# A two-helix minibinder against a bacterial PIN domain nuclease

Let's begin with a phenylalanine. It sits on a helix of our target, a bacterial PIN domain nuclease, amid aromatic side chains bordered by arginines and an aspartate. Our 63-residue minibinder lays two helices across this patch. Every structure and effect we'll discuss is a model's prediction, plausible but untested by experiment.

Here is the target: MRLLDSNILIYSQLSEYAYLRPFIFDQDSAVSKITQLEVLGFHRLNDEARQYFVSCFQFINLIEINNSIIDRAILLRQQRKMSLGDAIIAATALCYNATIITRNVKDFAEIAHLNVITPFIVNC

And here is the starting binder: NKEKEYQRKVYEEALKDSKKYAKIYKERMKEYPKNSKKYKQLKTMYDVAKRAIVRVKKKLKQI

A model of the two together, with the target as the first chain:
Amino acid sequence: MRLLDSNILIYSQLSEYAYLRPFIFDQDSAVSKITQLEVLGFHRLNDEARQYFVSCFQFINLIEINNSIIDRAILLRQQRKMSLGDAIIAATALCYNATIITRNVKDFAEIAHLNVITPFIVNC
Amino acid sequence: NKEKEYQRKVYEEALKDSKKYAKIYKERMKEYPKNSKKYKQLKTMYDVAKRAIVRVKKKLKQI
Repeated sequence: MRLLDSNILIYSQLSEYAYLRPFIFDQDSAVSKITQLEVLGFHRLNDEARQYFVSCFQFINLIEINNSIIDRAILLRQQRKMSLGDAIIAATALCYNATIITRNVKDFAEIAHLNVITPFIVNC
Repeated sequence: NKEKEYQRKVYEEALKDSKKYAKIYKERMKEYPKNSKKYKQLKTMYDVAKRAIVRVKKKLKQI
């Protein structure tokens, strides 16, 4: 399973990042409920972007935030400085044995047992 | 029904892009040794694009 962070969805709207769209529409891909909050809750979200992201969330597997994820995220934040969002993403990936798909691999780099990759490659 | 029309437009564009990038990644894989990091990255991108084509086609039939 591949767990996408919010940047994957946000950039995928832009034509120059259209190569990210297959990750959104792959059956093995999922997003956390926190990602839905981050993306759809942005205060400057225009109507075209909103419609695009709503369509993405209606397609992609959406993972609820349960007690096990919260308990894991608490432990992670006790061990290192992390945003609430990053802690939920990391905890979700650990609970589901998922690979995190992100632009900022180093944000997760020191977390044991966590697989993290970036799909942001130089166009060849 | 405007919502469904927009949803269909998004999925149709995703299908077009997934087909485009599957072809690109398949050709690019030929440029690198199979044991290289770059080949493995391209193989992952290719496999993701191929699966996306299948799933998007299925969803378009449902809407």

The phenylalanine is target Phe25, and both binder helices reach it. Mutations are always in the binder, and each mutant is compared with the baseline, our best design up to that point.

## Helix 2 and the target's Pro119 and Arg2

The p.Gln41Tyr mutant shows essentially unchanged predicted binding. Binder Gln41 has no lasting partner, whereas tyrosine lies against target Pro119 and hydrogen-bonds to its backbone. These peripheral contacts apparently add little, so we keep the baseline.

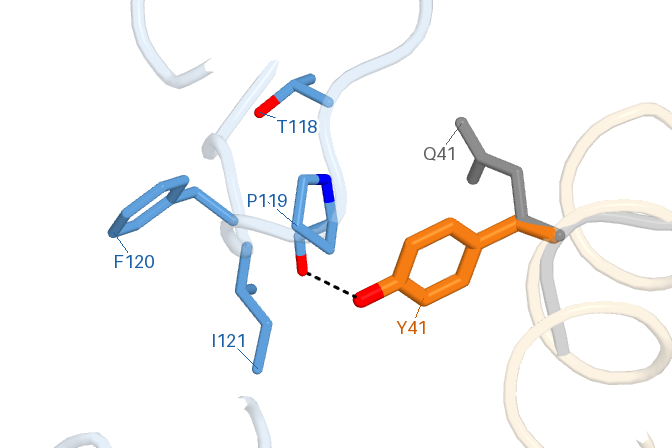
Here is p.Gln41Tyr near target Pro119 and Phe120, with the old side chain gray, the new one orange and target residues blue. Here and below, any dashes link polar atoms that lie close in one sampled model; the text follows the consensus of the predictions, so the two can differ.

Assuming the binder acquires p.Val48Thr, the complex is predicted to be more stable. Binder Val48 rests against target Pro22, Phe23 and Asp26. Threonine, nearly the same shape, keeps those contacts and adds a hydrogen bond to target Arg2. Its hydroxyl plausibly suits this boundary between nonpolar and charged surface. This becomes our baseline.

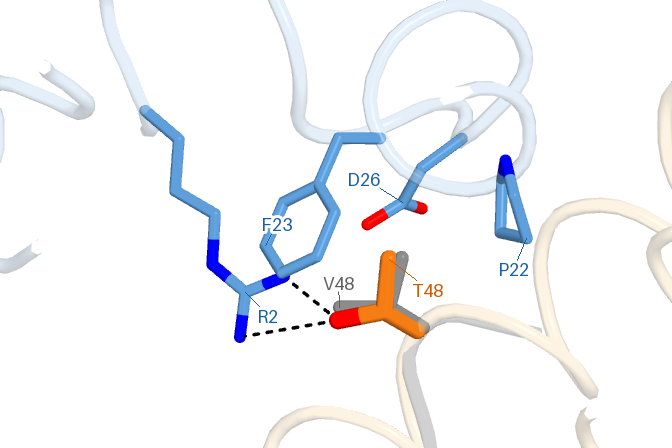
We see p.Val48Thr among target Arg2, Pro22, Phe23 and Asp26.

## Helix 1 and the surface around target Tyr52

When p.Val10Thr is introduced into the baseline, predicted binding is left much as it was. It's the same substitution in a different setting: threonine touches target Tyr52 and Ser55 just as valine does, but gains no hydrogen bond to the target. We keep valine.

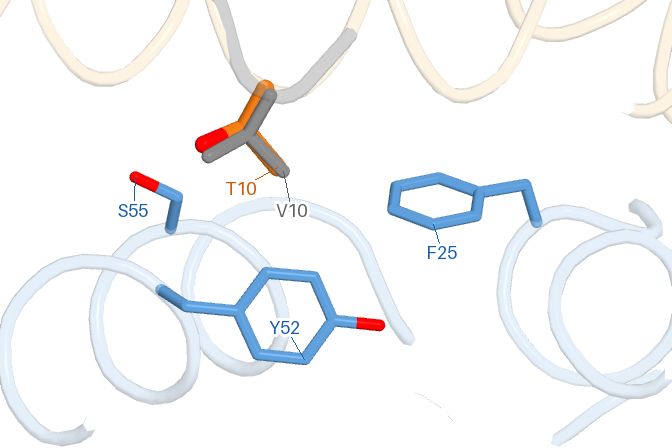
This is p.Val10Thr beside target Phe25, Tyr52 and Ser55.

The p.Val10Ala/p.Glu13Trp mutant shows greatly reduced predicted binding. Alanine gives up valine's contacts with target Tyr52 and Ser55. Tryptophan covers target Arg21 and Tyr52, where glutamate only grazes the arginine. Binder Tyr11 also loses target Ser55, and binder Val56 loses target Phe59. New hydrogen bonds to the target backbone elsewhere evidently don't compensate. We can't say which mutation costs more, and we keep neither.

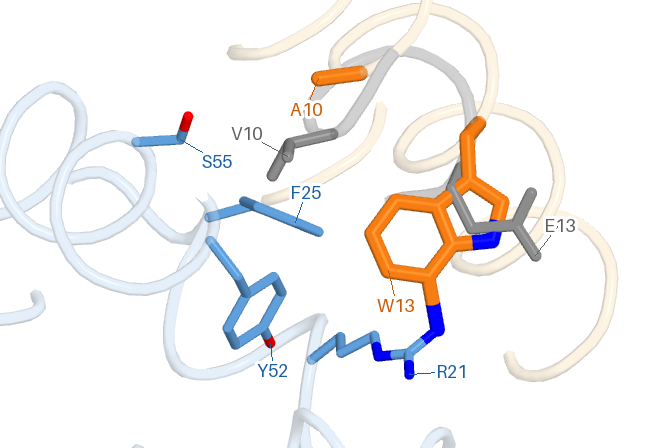
Here p.Val10Ala/p.Glu13Trp appears with target Arg21, Phe25, Tyr52 and Ser55.

Assuming the binder acquires p.Glu3Met/p.Ala14Gly, we expect a more stable complex. Yet methionine forfeits glutamate's hydrogen bond to target Gln58, and glycine only brushes target Phe25, which alanine contacts directly. Elsewhere, binder Asp17 settles against target Arg21, and binder Arg51 gains a salt bridge to target Asp28. Perhaps the helices seat differently, but the local contacts don't explain the improvement. Both mutations join the baseline.

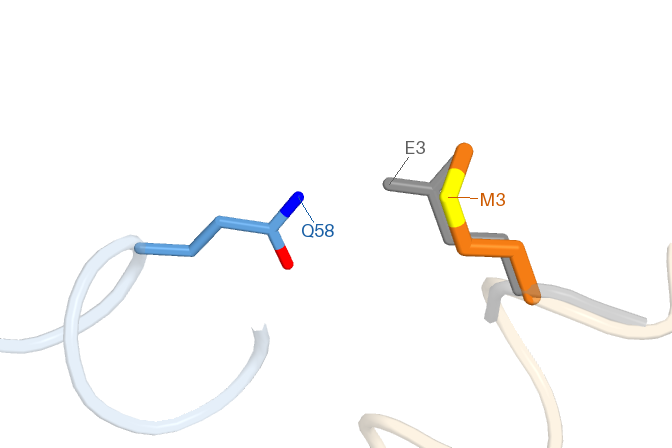
This view shows p.Glu3Met next to target Gln58.

## Both helices, around target Arg21 to Phe23

When p.Glu13Leu/p.Asp17Ser/p.Thr44Phe/p.Arg55His is introduced into the baseline, predicted binding improves. Leucine lies along target Arg21, where glutamate has no stable contact, and serine replaces aspartate's salt bridge to that arginine with a hydrogen bond. Phenylalanine reaches target Arg2, Phe23 and Ile117, a surface threonine hardly meets. Histidine stays against target Gln27 and Phe59 but drops arginine's hydrogen bonds to Asn61 and the target backbone.

Binder Gln7 and Tyr11 lose hydrogen bonds too, and Tyr11 leaves target Phe25. Added nonpolar contact may outweigh these losses; remember that an arginine's stem offers a greasy surface. We carry all four forward without crediting any one.

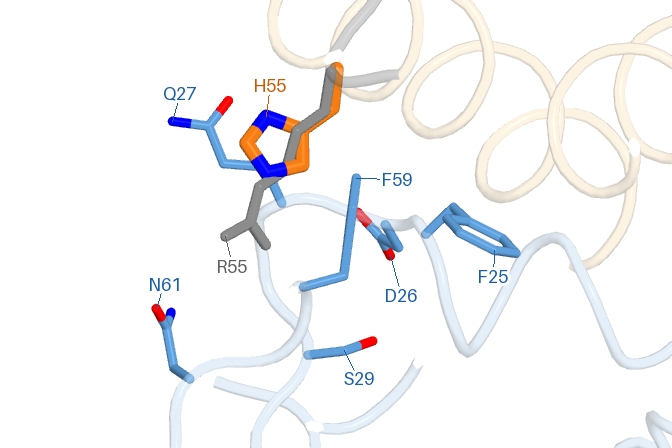
Here is p.Arg55His with target Asp26, Gln27, Phe59 and Asn61.

The p.Met45Arg/p.Arg51Pro mutant shows reduced predicted binding. Binder Met45 spans target Phe23 and Pro119; arginine leaves Phe23, touching Pro119 and Ile121 and hydrogen-bonding to the Pro119 backbone. Proline removes binder Arg51's salt bridge to target Asp26 and may distort the helix, which would fit binder Ala52 losing target Pro22. Either mutation could be responsible, and the baseline stands.

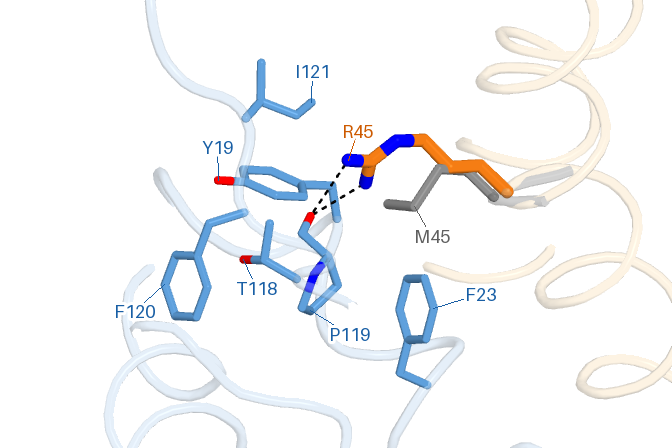
We see p.Met45Arg near target Phe23, Pro119 and Ile121.

Assuming the binder acquires p.Phe44Leu, the modelled complex is about as stable as before. Leucine retains target Ile117 but lets go of Arg2 and Phe23, while binder Gln41 picks up a hydrogen bond to the target's Thr118 backbone. The ring seems dispensable, though we keep it.

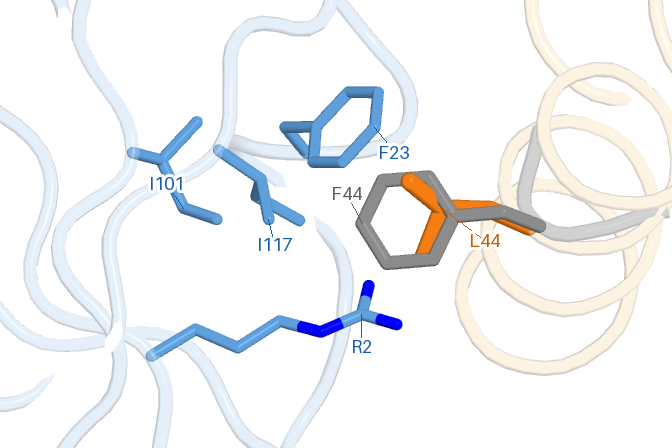
This is p.Phe44Leu facing target Arg2, Phe23, Ile101 and Ile117.

When p.Ser18Ala is introduced into the baseline, predicted binding hardly moves. Both small side chains merely skim target Pro22, so the hydroxyl probably does little here. Serine stays.

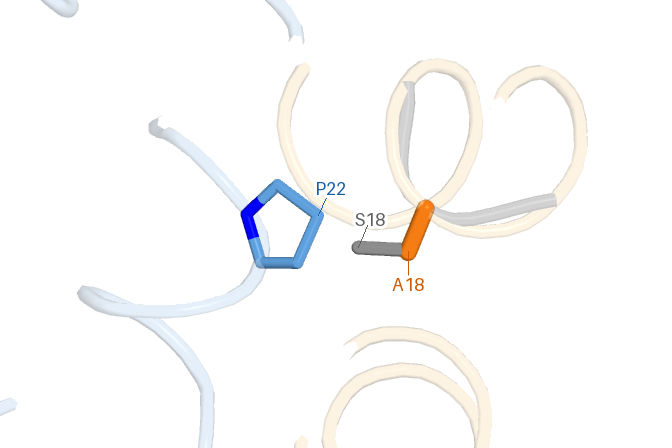
Here p.Ser18Ala sits beside target Pro22.

## The surfaces flanking target Phe25

The p.Tyr6Arg/p.Val10Trp/p.Ser18Val/p.Thr48Asp mutant shows much weaker predicted binding. Arginine abandons tyrosine's contact with target Gln51. Tryptophan extends beyond valine's partners to target Ile24, Phe25, Cys56 and Phe59, and the new valine at 18 meets target Pro22 and Phe25. Aspartate trades threonine's hydrogen bond with target Arg2 for one to the Phe23 backbone, and puts negative charge beside target Asp26.

Despite gains elsewhere, binder Leu13 loses target Arg21, binder Ser17 loses its hydrogen bond there, and binder Val56 loses target Phe59. Bulk may be displacing the binder, and charge repulsion may contribute. More contact needn't mean a better fit, and we keep none of these.

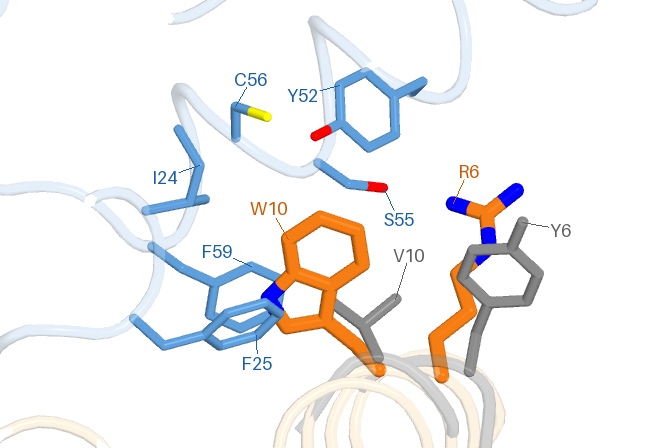
With the old binder overlaid on the new pose, we see p.Tyr6Arg/p.Val10Trp and target Phe25, Tyr52, Ser55 and Phe59.

Assuming the binder acquires p.Tyr21Val/p.Thr48Arg, the complex is expected to be less stable. Valine shifts tyrosine's footprint from target Ala18 and Tyr19 to Tyr19 and Pro22. Arginine forms a salt bridge with target Asp26, but places positive charge by target Arg2, losing threonine's hydrogen bond. Binder Phe44 loses that arginine as well. With opposite charges so close together, a charged residue may struggle here, although the valine could share the blame. The baseline holds.

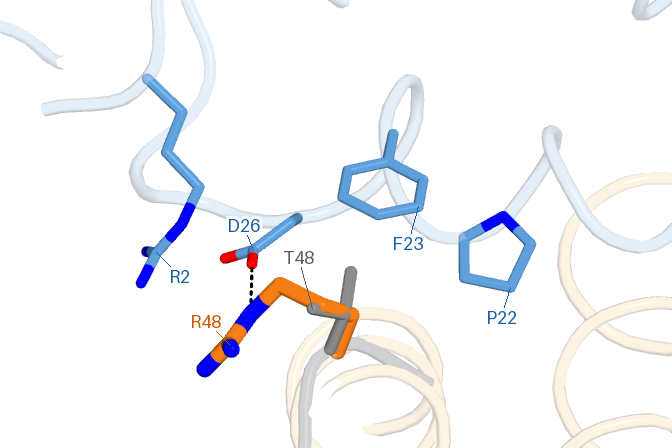
This view shows p.Thr48Arg with target Arg2, Pro22, Phe23 and Asp26.

When p.Phe44Met is introduced into the baseline, predicted binding is essentially unchanged. Methionine keeps target Phe23 and Ile117 and releases Arg2. Like leucine, it suggests that various sizeable nonpolar side chains will serve. Phenylalanine remains.

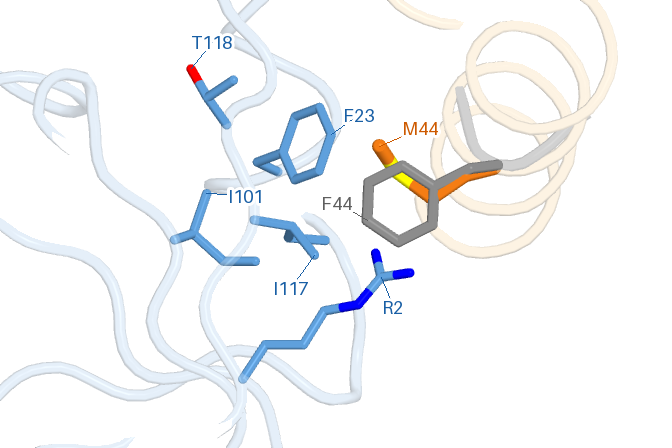
Here is p.Phe44Met near target Arg2, Phe23 and Ile117.

The p.Gly14Asp mutant shows sharply reduced predicted binding. Where glycine scarcely meets target Phe25, aspartate presses against both Phe25 and Arg21, without forming a salt bridge. Binder Tyr11 and His55 gain contacts, while binder Thr48 loses target Asp26. The likely cost is crowding a carboxylate against an aromatic ring, where it is poorly hydrated. We keep glycine.

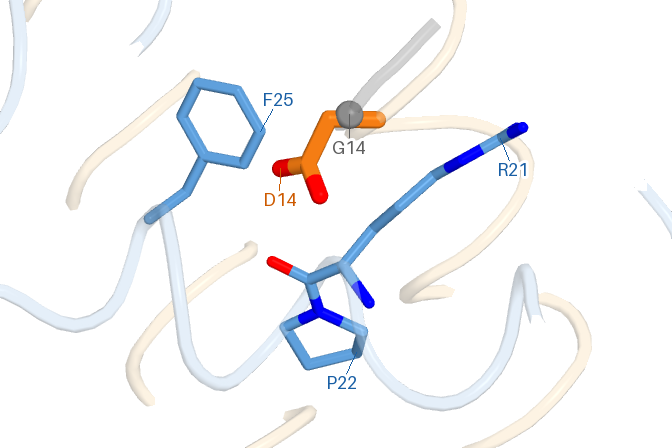
We see p.Gly14Asp against target Arg21, Pro22 and Phe25.

## Around target Ser55 and Phe23

Assuming the binder acquires p.Gln7Met/p.Val10Thr, predicted stability stays about the same. Glutamine only grazes target Ser55 and Gln58; methionine rests on Gln58, and its backbone hydrogen-bonds to Ser55. Threonine again preserves valine's contacts. Since threonine alone is neutral, methionine seems to add little, even with small gains at binder Met3 and Tyr6. Neither is carried forward.

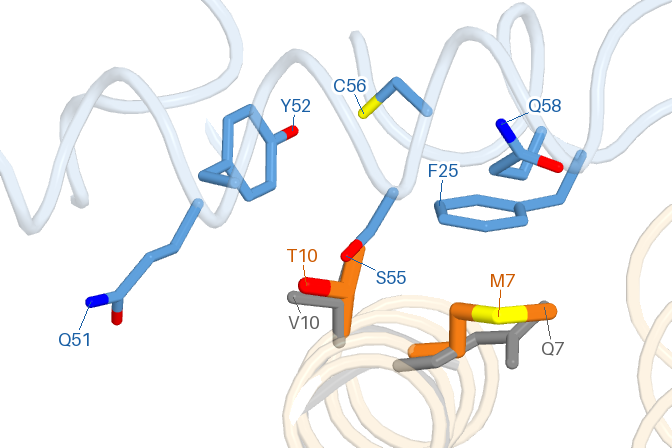
This is p.Gln7Met/p.Val10Thr beside target Tyr52, Ser55 and Gln58.

When p.Thr48Phe is introduced into the baseline, predicted binding weakens. The ring touches target Arg2, Phe23 and Asp26, but loses threonine's contact with Pro22 and its hydrogen bond to Arg2. Binder Phe44 also parts from that arginine. This single mutation supports the idea that position 48 suits a compact hydrogen-bonding residue, so threonine stays.

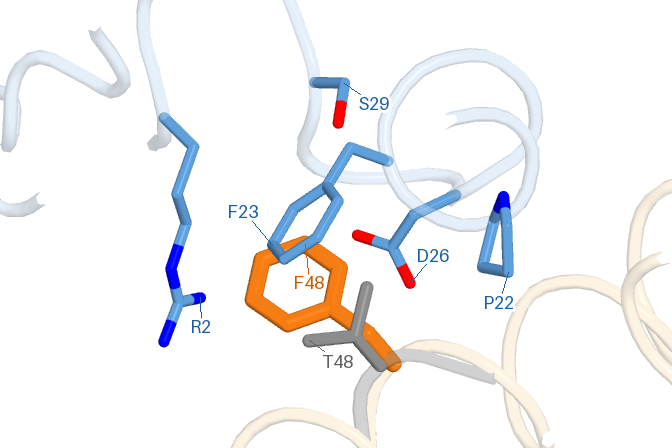
Here p.Thr48Phe lies among target Arg2, Pro22, Phe23 and Asp26.

The p.Leu13Met/p.Ser18Gly/p.Met45Glu/p.Ala52Pro mutant shows far weaker predicted binding. Methionine at 13 turns from target Arg21 to Tyr52, and glycine, like serine, just skims target Pro22. Glutamate keeps target Phe23 but exchanges Pro119 for Ile121, bringing charge to a nonpolar patch. Proline retains alanine's contacts with target Pro22 and Phe25.

Binder Tyr11 regains target Phe25, but binder Ser17 loses its hydrogen bond, Thr48 loses target Asp26, and Ala49 loses target Pro22. Glycine and proline can both destabilize helices, though we can't apportion the damage. The baseline is unchanged.

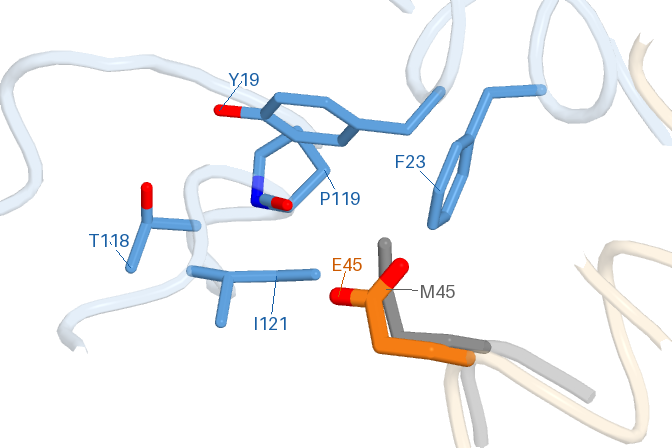
This view shows p.Met45Glu with target Phe23, Pro119 and Ile121.

## The interface as a whole

Our best design, then, carries p.Glu3Met/p.Glu13Leu/p.Ala14Gly/p.Asp17Ser/p.Thr44Phe/p.Val48Thr/p.Arg55His. It is predicted to bind far better than the starting binder, and its interface is modelled with confidence.

Here is its sequence: NKMKEYQRKVYELGLKSSKKYAKIYKERMKEYPKNSKKYKQLKFMYDTAKRAIVHVKKKLKQI

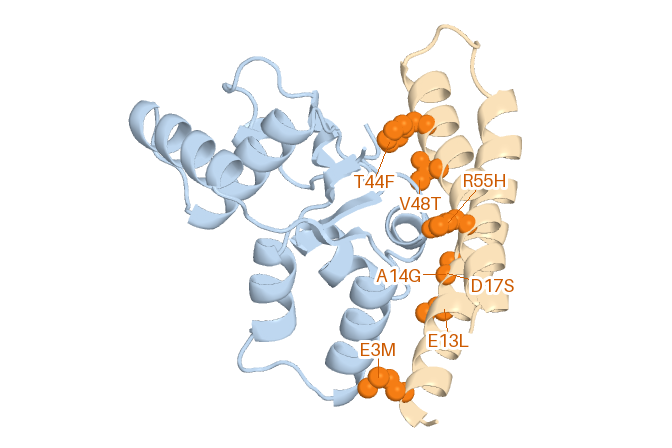
The whole final complex shows the target in pale blue, the binder in pale orange and side chains that differ from the start as orange spheres.

So what does this target want? On binder helix 2, the predictions favor threonine at 48, fitting against target Pro22 and Phe23 while hydrogen-bonding to Arg2. At 44 they accept phenylalanine, leucine or methionine against target Ile117. The design also retains Met45 on target Phe23 and Pro119, Arg51 paired with target Asp26, and Ala49 and Ala52 over target Pro22. Binder His55, Val56 and Lys59 surround target Phe59.

On helix 1, they favor very little side chain at 14, opposite target Phe25, and valine or threonine at 10, against target Tyr52 and Ser55. Binder Leu13 and Ser17 meet target Arg21, though their individual worth is untested, and binder Tyr6, Tyr11 and Tyr21 supply aromatic contacts.

The clearest things to avoid are aspartate at 14 and a bulky ring at 48. With less certainty, since these come only in combination, the predictions also disfavor charge at 45 or 48, proline within helix 2, and much smaller or larger residues at 10.